Target, a phosphopantetheine-binding protein from Acetobacter senegalensis: REIVEARTPAEAALLAVWREVLGHDTIGVTDNFFEVGGDSLSALRVLALSRQLHISVQIESVLKGIPIGDAIQEQCQADSTGLVNSVAEFTSIFTDMDASKDSK

Starting binder, a nanobody: QVQLQESGGGLVQPGGSLRLSCIASGRTSGLNDFGWFRQVPGKERTFVSGINWLVGIPYYVNSVKGRFTISRDRAKNTVYLQMNSLKPEDTAVYYCAAGPNVYNLNYWGQGTQVTVSS

Co-folded model of the target and the binder:
Amino acid sequence: REIVEARTPAEAALLAVWREVLGHDTIGVTDNFFEVGGDSLSALRVLALSRQLHISVQIESVLKGIPIGDAIQEQCQADSTGLVNSVAEFTSIFTDMDASKDSK
Amino acid sequence: QVQLQESGGGLVQPGGSLRLSCIASGRTSGLNDFGWFRQVPGKERTFVSGINWLVGIPYYVNSVKGRFTISRDRAKNTVYLQMNSLKPEDTAVYYCAAGPNVYNLNYWGQGTQVTVSS
């Protein structure tokens, strides 16, 4: 299959996390985590390391095998609408009335 | 305020090497990611390489992986880009960028010219 490379800092950073956790470089931003050697334990390691690096990745995205490109787009969409899976999401709901900020 | 100052650009022959430096000053405590971008005249800036400040995990676009090495010196608030095996297509203005995360690289330097030609 074709290895699709990262084009943004966020994609490149998350790709580096996957490569670090899985121990190989044959991974692109359109790949399914489990099809490139991931399992439930390594998915938890990806989530933990991503949190340390301030990369917002939802646990459901990793567990469902959602590719990096889609996972990063998911985060960007959530930020623009103010929806996230954390305390920040809660706070942003209460500030949605200011529209231009999109409740974080 | 944060200021970023690049240095180390210049003219080199194909196959040559350059080392770029980016020194951060000001209120740098909130910066968690640094990166390098490059721009060819008439085209948009494109991402080249980045590094997480605390953990130190580097990340690259595929076209420079194996040739470029990003590193940081936390004591000097400096990020380096070692560019080896330079090609004419690497010719560009190189910009240092930094921010609180990979989604918000909000601070930019003035740029340093790298020219690779025979």

The site is a largely helical, nonpolar patch that includes the target's P9, A10, A12, A13, L49 and L53, bordered by loop residues such as H54. The nanobody meets it with its framework and all three CDR loops. Substitutions are always in the binder, and numbering is sequential along each chain, not by antibody convention. All structures and binding changes here are computed, not measured.

## Mutant 1

What do N32Q and D33Y do in CDR1?

Prediction: The mutant ranks far worse. N32 rests against target H54, and D33 grazes target L53. Both replacements are larger and may crowd this edge, but the mutant has no reliable modelled placement to confirm it.

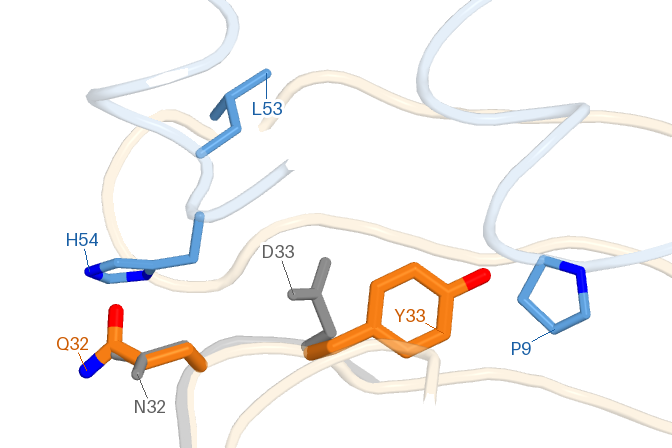
N32Q and D33Y overlaid on the starting pose near target P9, L53 and H54, with old side chains gray, new ones orange and target residues blue. The close-ups each come from a single predicted structure, whose polar contacts are dashed; the discussion ignores those that don't recur across predictions.

## Mutant 2

How do I57F and P58V in CDR2 fare alongside Y103N in CDR3?

Prediction: Predicted affinity is much higher, making this the running best. I57 touches target L49, whereas F57 spreads across target A16, V17, E20 and L53. Position 58 stays peripheral, and N103 gives up tyrosine's hydrogen bond to the target's S56 backbone. The ring's broader nonpolar contact probably drives the gain, though it is not tested alone.

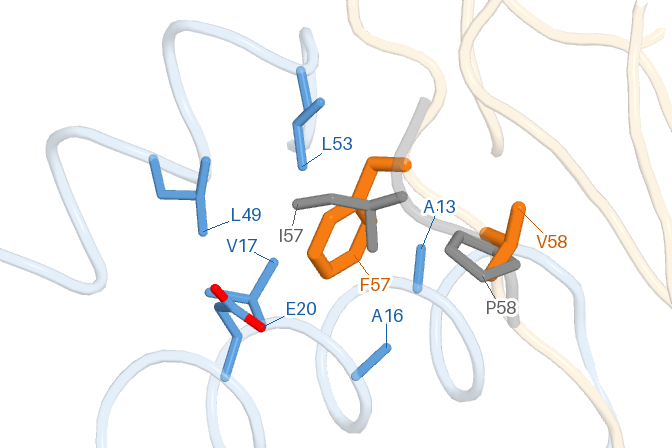
I57F and P58V with target A16, V17, E20, L49 and L53.

## Mutant 3

What follows from N32Y, P100L and N101L?

Prediction: Together they are predicted to diminish binding sharply. Binder N32 lies against target H54, which CDR3's P100 and N101 only brush. No dependable pose emerges; extra bulk around the histidine, or losing proline's stiffness, could be responsible.

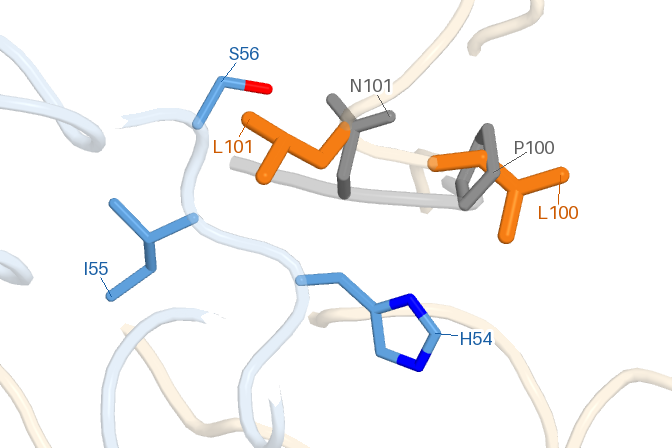
P100L and N101L overlaid on the running best's pose near target H54, I55 and S56.

## Mutant 4

What happens in CDR2 with N52H and V58P?

Prediction: The pair is predicted to be helpful and becomes the running best. H52 keeps asparagine's contact with target L53 and adds a hydrogen bond to target H54, plausibly because its ring offers both a flat face and polar nitrogens. The restored P58 hardly reaches the target but may steady the loop.

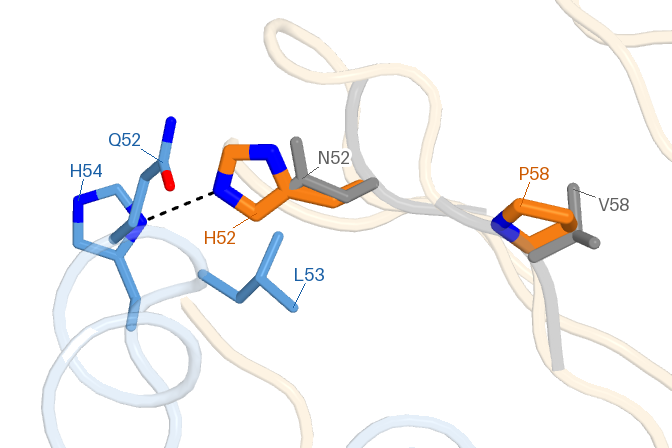
N52H and V58P with target Q52, L53 and H54.

## Mutant 5

Where do N32T, F57S and V102I lead?

Prediction: This mutant ranks far worse and cannot be placed with confidence. In the running best, N32 meets target H54, V102 meets target P9 and A10, and F57 covers target A16, V17, E20, L49 and L53. Small, polar serine could hardly cover that surface, making it the leading suspect.

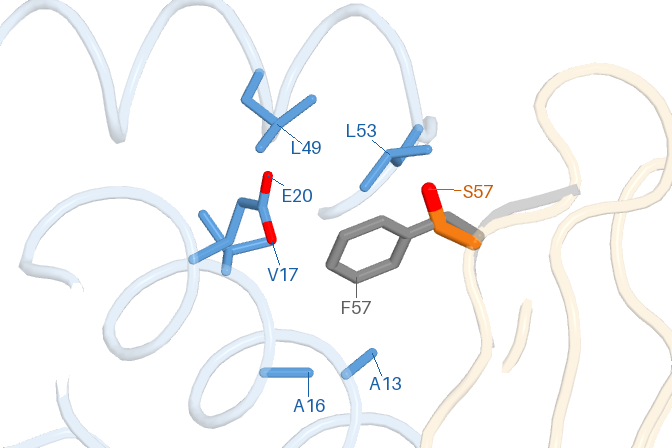
F57S overlaid on the running best's pose near target A16, V17, E20, L49 and L53.

## Mutant 6

What comes of D33T with V55Y?

Prediction: The pair is predicted to be harmless but no improvement, so it is not kept. In CDR2, Y55 touches target Q52 and L53 just as valine does, while T33 has no lasting contact. Binder N101 and V102 gain contact with target H54 and I55, respectively, without evident benefit.

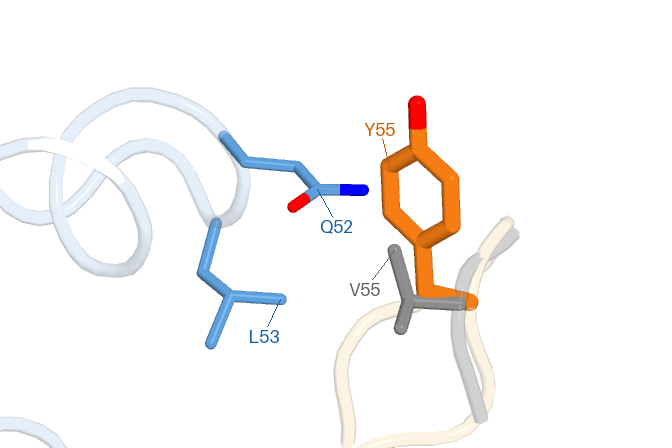
V55Y with target Q52 and L53.

## Mutant 7

How does CDR2 respond to F57Y and Y59K?

Prediction: Predicted affinity is far lower, and the pose is uncertain. F57Y adds a hydroxyl over a mostly nonpolar patch, and Y59K puts a charge where a ring lies on target A12 and A13. Either polar group could be costly to bury.

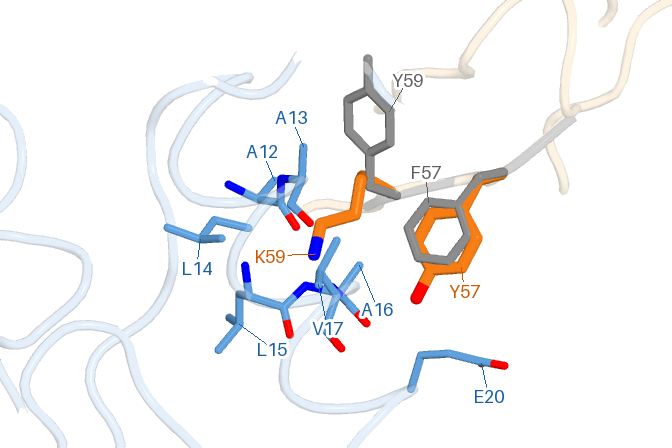
F57Y and Y59K overlaid on the running best's pose near target A12, A13, A16, V17 and E20.

## Mutant 8

What is the effect of P58Y and N101T?

Prediction: They are predicted to be very harmful. Before and after, position 58 only skims target A16, and position 101 target H54. Elsewhere, however, that histidine loses both its contact with binder N32 and its hydrogen bond with binder H52, suggesting a shift in the loops.

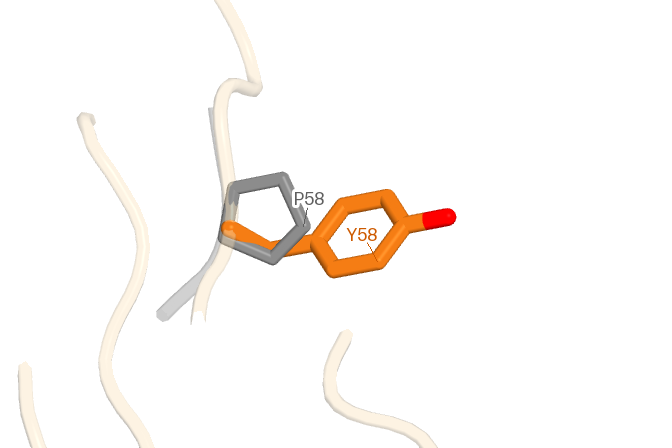
P58Y, with no target residue close enough to draw.

## Mutant 9

How do Y59Q, N101Y and L105R work together?

Prediction: The combination ranks far worse, with no trustworthy pose. Y59 covers target A12 and A13, and CDR3's L105 leans on target P9. These nonpolar residues offer little to an amide or a charge. Tyrosine at 101 may also crowd target H54.

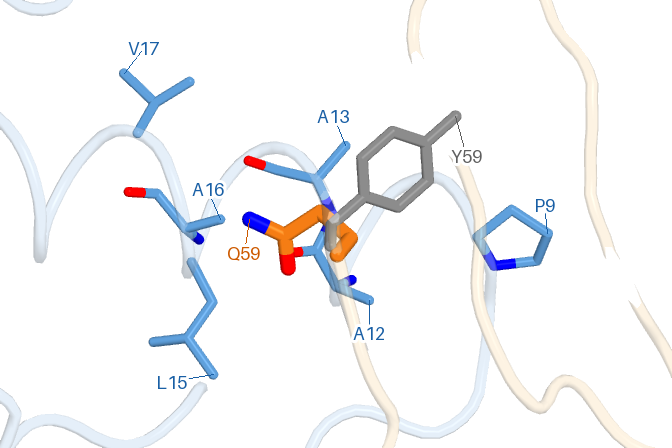
Y59Q overlaid on the running best's pose near target P9, A12, A13 and A16.

## Mutant 10

What if H52Y accompanies Y59Q?

Prediction: Predicted affinity is again much lower, and the binder's placement is unresolved. The longer tyrosine may be unable to reproduce H52's hydrogen bond to target H54, while glutamine removes the ring over target A12 and A13.

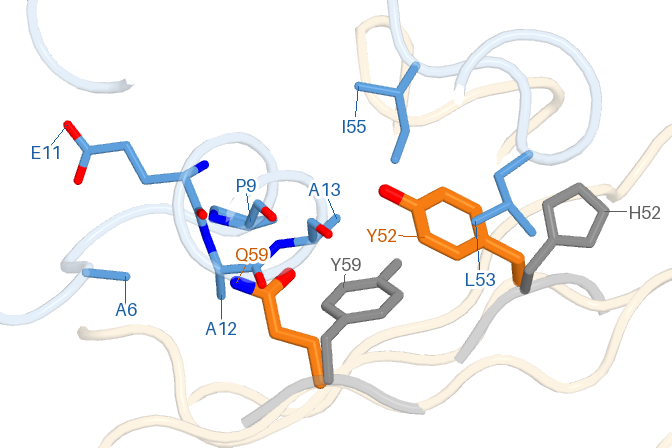
H52Y and Y59Q overlaid on the running best's pose near target P9, A12, A13, L53 and I55.

## Mutant 11

What do V55Y, V102P and N106D bring?

Prediction: The mutant ranks worse. Y55 retains valine's contacts, P102 adds target A13 to P9 and A10, and framework N62 gains a backbone hydrogen bond to target E5. Position 106 in CDR3 has no stable contact as either residue. The contacts do not explain the decline.

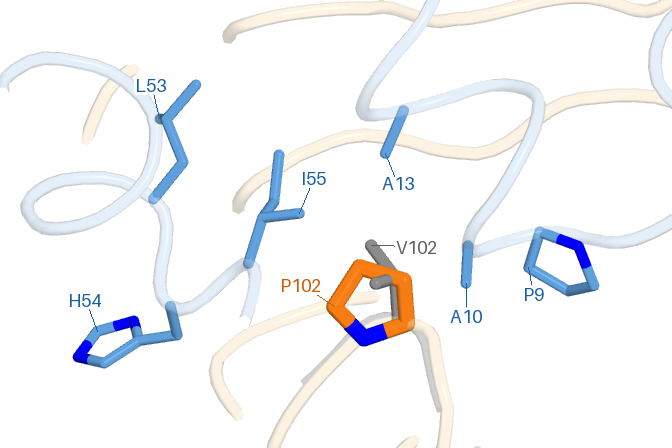
V102P with target P9, A10, A13 and I55.

## Mutant 12

How does the binder take N32G, Y59I and N101D?

Prediction: They are predicted to diminish binding greatly. I59 reaches target A16 as well as A12 and A13, and D101 still grazes target H54. But G32, lacking a side chain, lets go of that histidine, binder H52 loses its hydrogen bond to it, and framework F47 leaves target T8. These losses may outweigh the added contact.

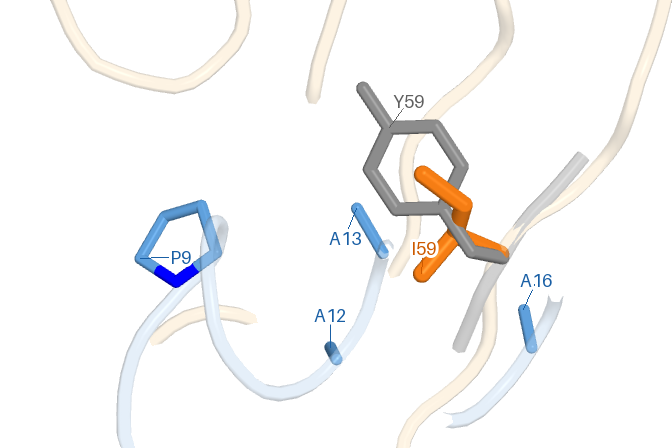
Y59I with target P9, A12, A13 and A16.

## Mutant 13

What about Y59M with N101S?

Prediction: The pair is predicted to be strongly harmful, yielding no convincing pose. Methionine is nonpolar but flexible, and may cover target A12 and A13 less well than a flat ring. Shortening N101, beside target H54, could also contribute.

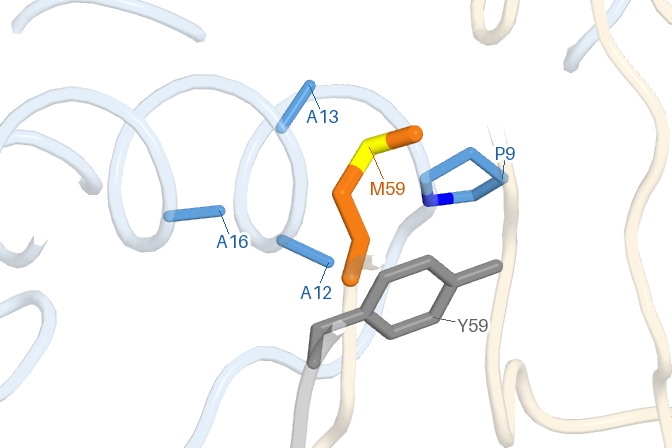
Y59M overlaid on the running best's pose near target P9, A12, A13 and A16.

## Mutant 14

What results from H52T and P58L?

Prediction: Predicted affinity is far lower. T52 still touches target L53 but makes no hydrogen bond to target H54, which also loses binder N32. L58 remains peripheral. As in mutant 8, replacing the proline coincides with a loosened hold on H54, although threonine's short reach could matter too.

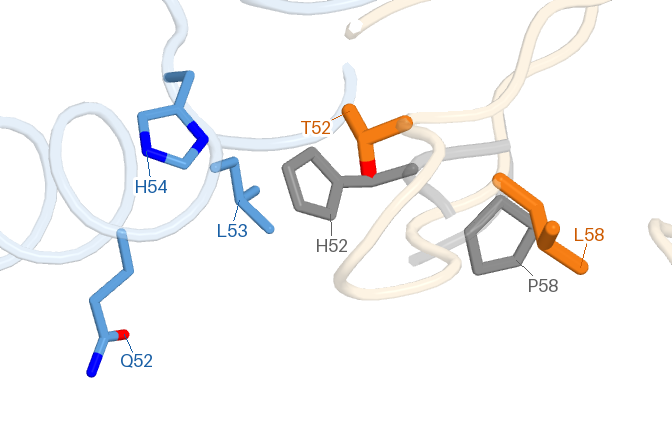
H52T and P58L with target Q52, L53 and H54.

## Mutant 15

How do N32E, D33Y and F57D affect the design?

Prediction: It ranks far worse, with no reliable pose. Aspartate replaces F57's ring with a negative charge near target E20, probably sacrificing packing and inviting repulsion. The CDR1 substitutions add bulk near target L53 and H54.

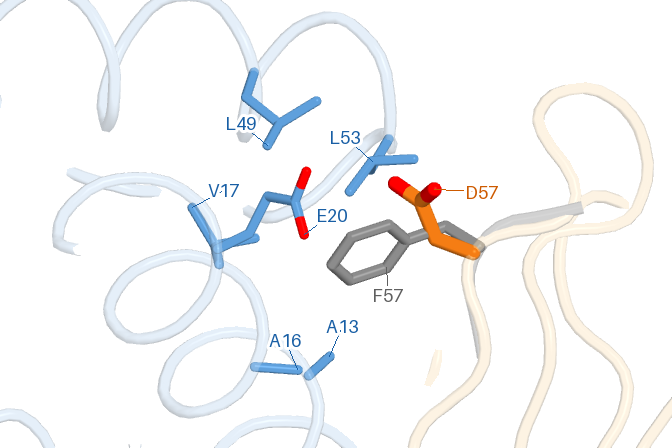
F57D overlaid on the running best's pose near target A16, V17, E20, L49 and L53.

## Mutant 16

What happens when D33T is paired with V102P?

Prediction: The pair is predicted to boost binding and becomes the running best. P102 extends valine's contact with target P9 and A10 to A13 and I55, while T33 makes no lasting contact. Binder H52 gains a hydrogen bond to the target's Q52 backbone, and binder N101 settles against target H54. Proline's compact, rigid ring may suit this nonpolar spot, but mutant 11 shows that the outcome depends on the accompanying substitutions.

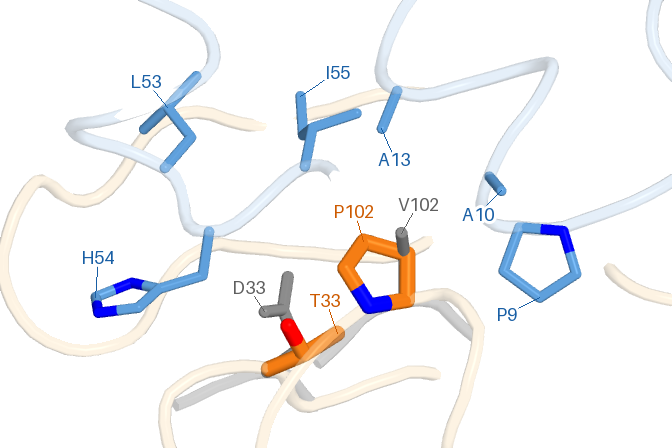
V102P and D33T with target P9, A10, A13, L53, H54 and I55.

## What this target wants

The overall best is mutant 16, which carries D33T, N52H, I57F, V102P and Y103N and ranks far better than the start: QVQLQESGGGLVQPGGSLRLSCIASGRTSGLNTFGWFRQVPGKERTFVSGIHWLVGFPYYVNSVKGRFTISRDRAKNTVYLQMNSLKPEDTAVYYCAAGPNPNNLNYWGQGTQVTVSS

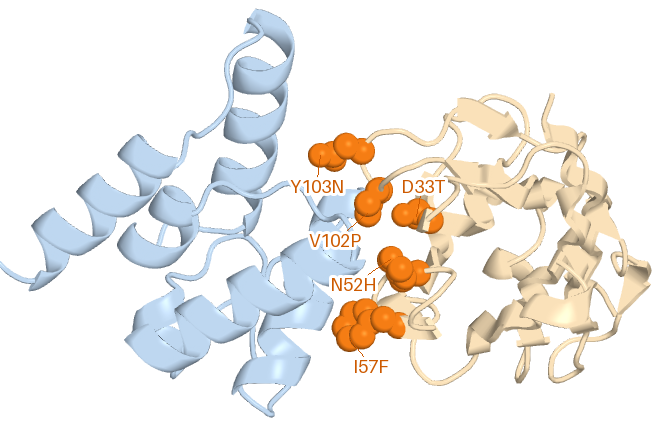
The final complex, with the target pale blue, the binder pale orange and side chains that differ from the start as orange spheres.

The predictions favor nonpolar cover for the target's helical face: binder F57 over A16, V17, E20 and L53, binder Y59 over A12 and A13, and binder P102 against P9, A10, A13 and I55. The binder's F37, F47 and L105 complete the packing around target P9.

At the target's Q52 to H54 edge, they favor a hydrogen-bonding histidine at binder position 52, with modest, polar N32 and N101 beside it and P58 retained in CDR2. Binder position 55 appears to accept valine or tyrosine, and Y103's hydrogen bond seems dispensable.

The predictions argue against small or charged side chains at binder position 57, removing Y59's ring, and replacing N32 or N101. Because every mutant combines substitutions, each of these preferences remains an inference.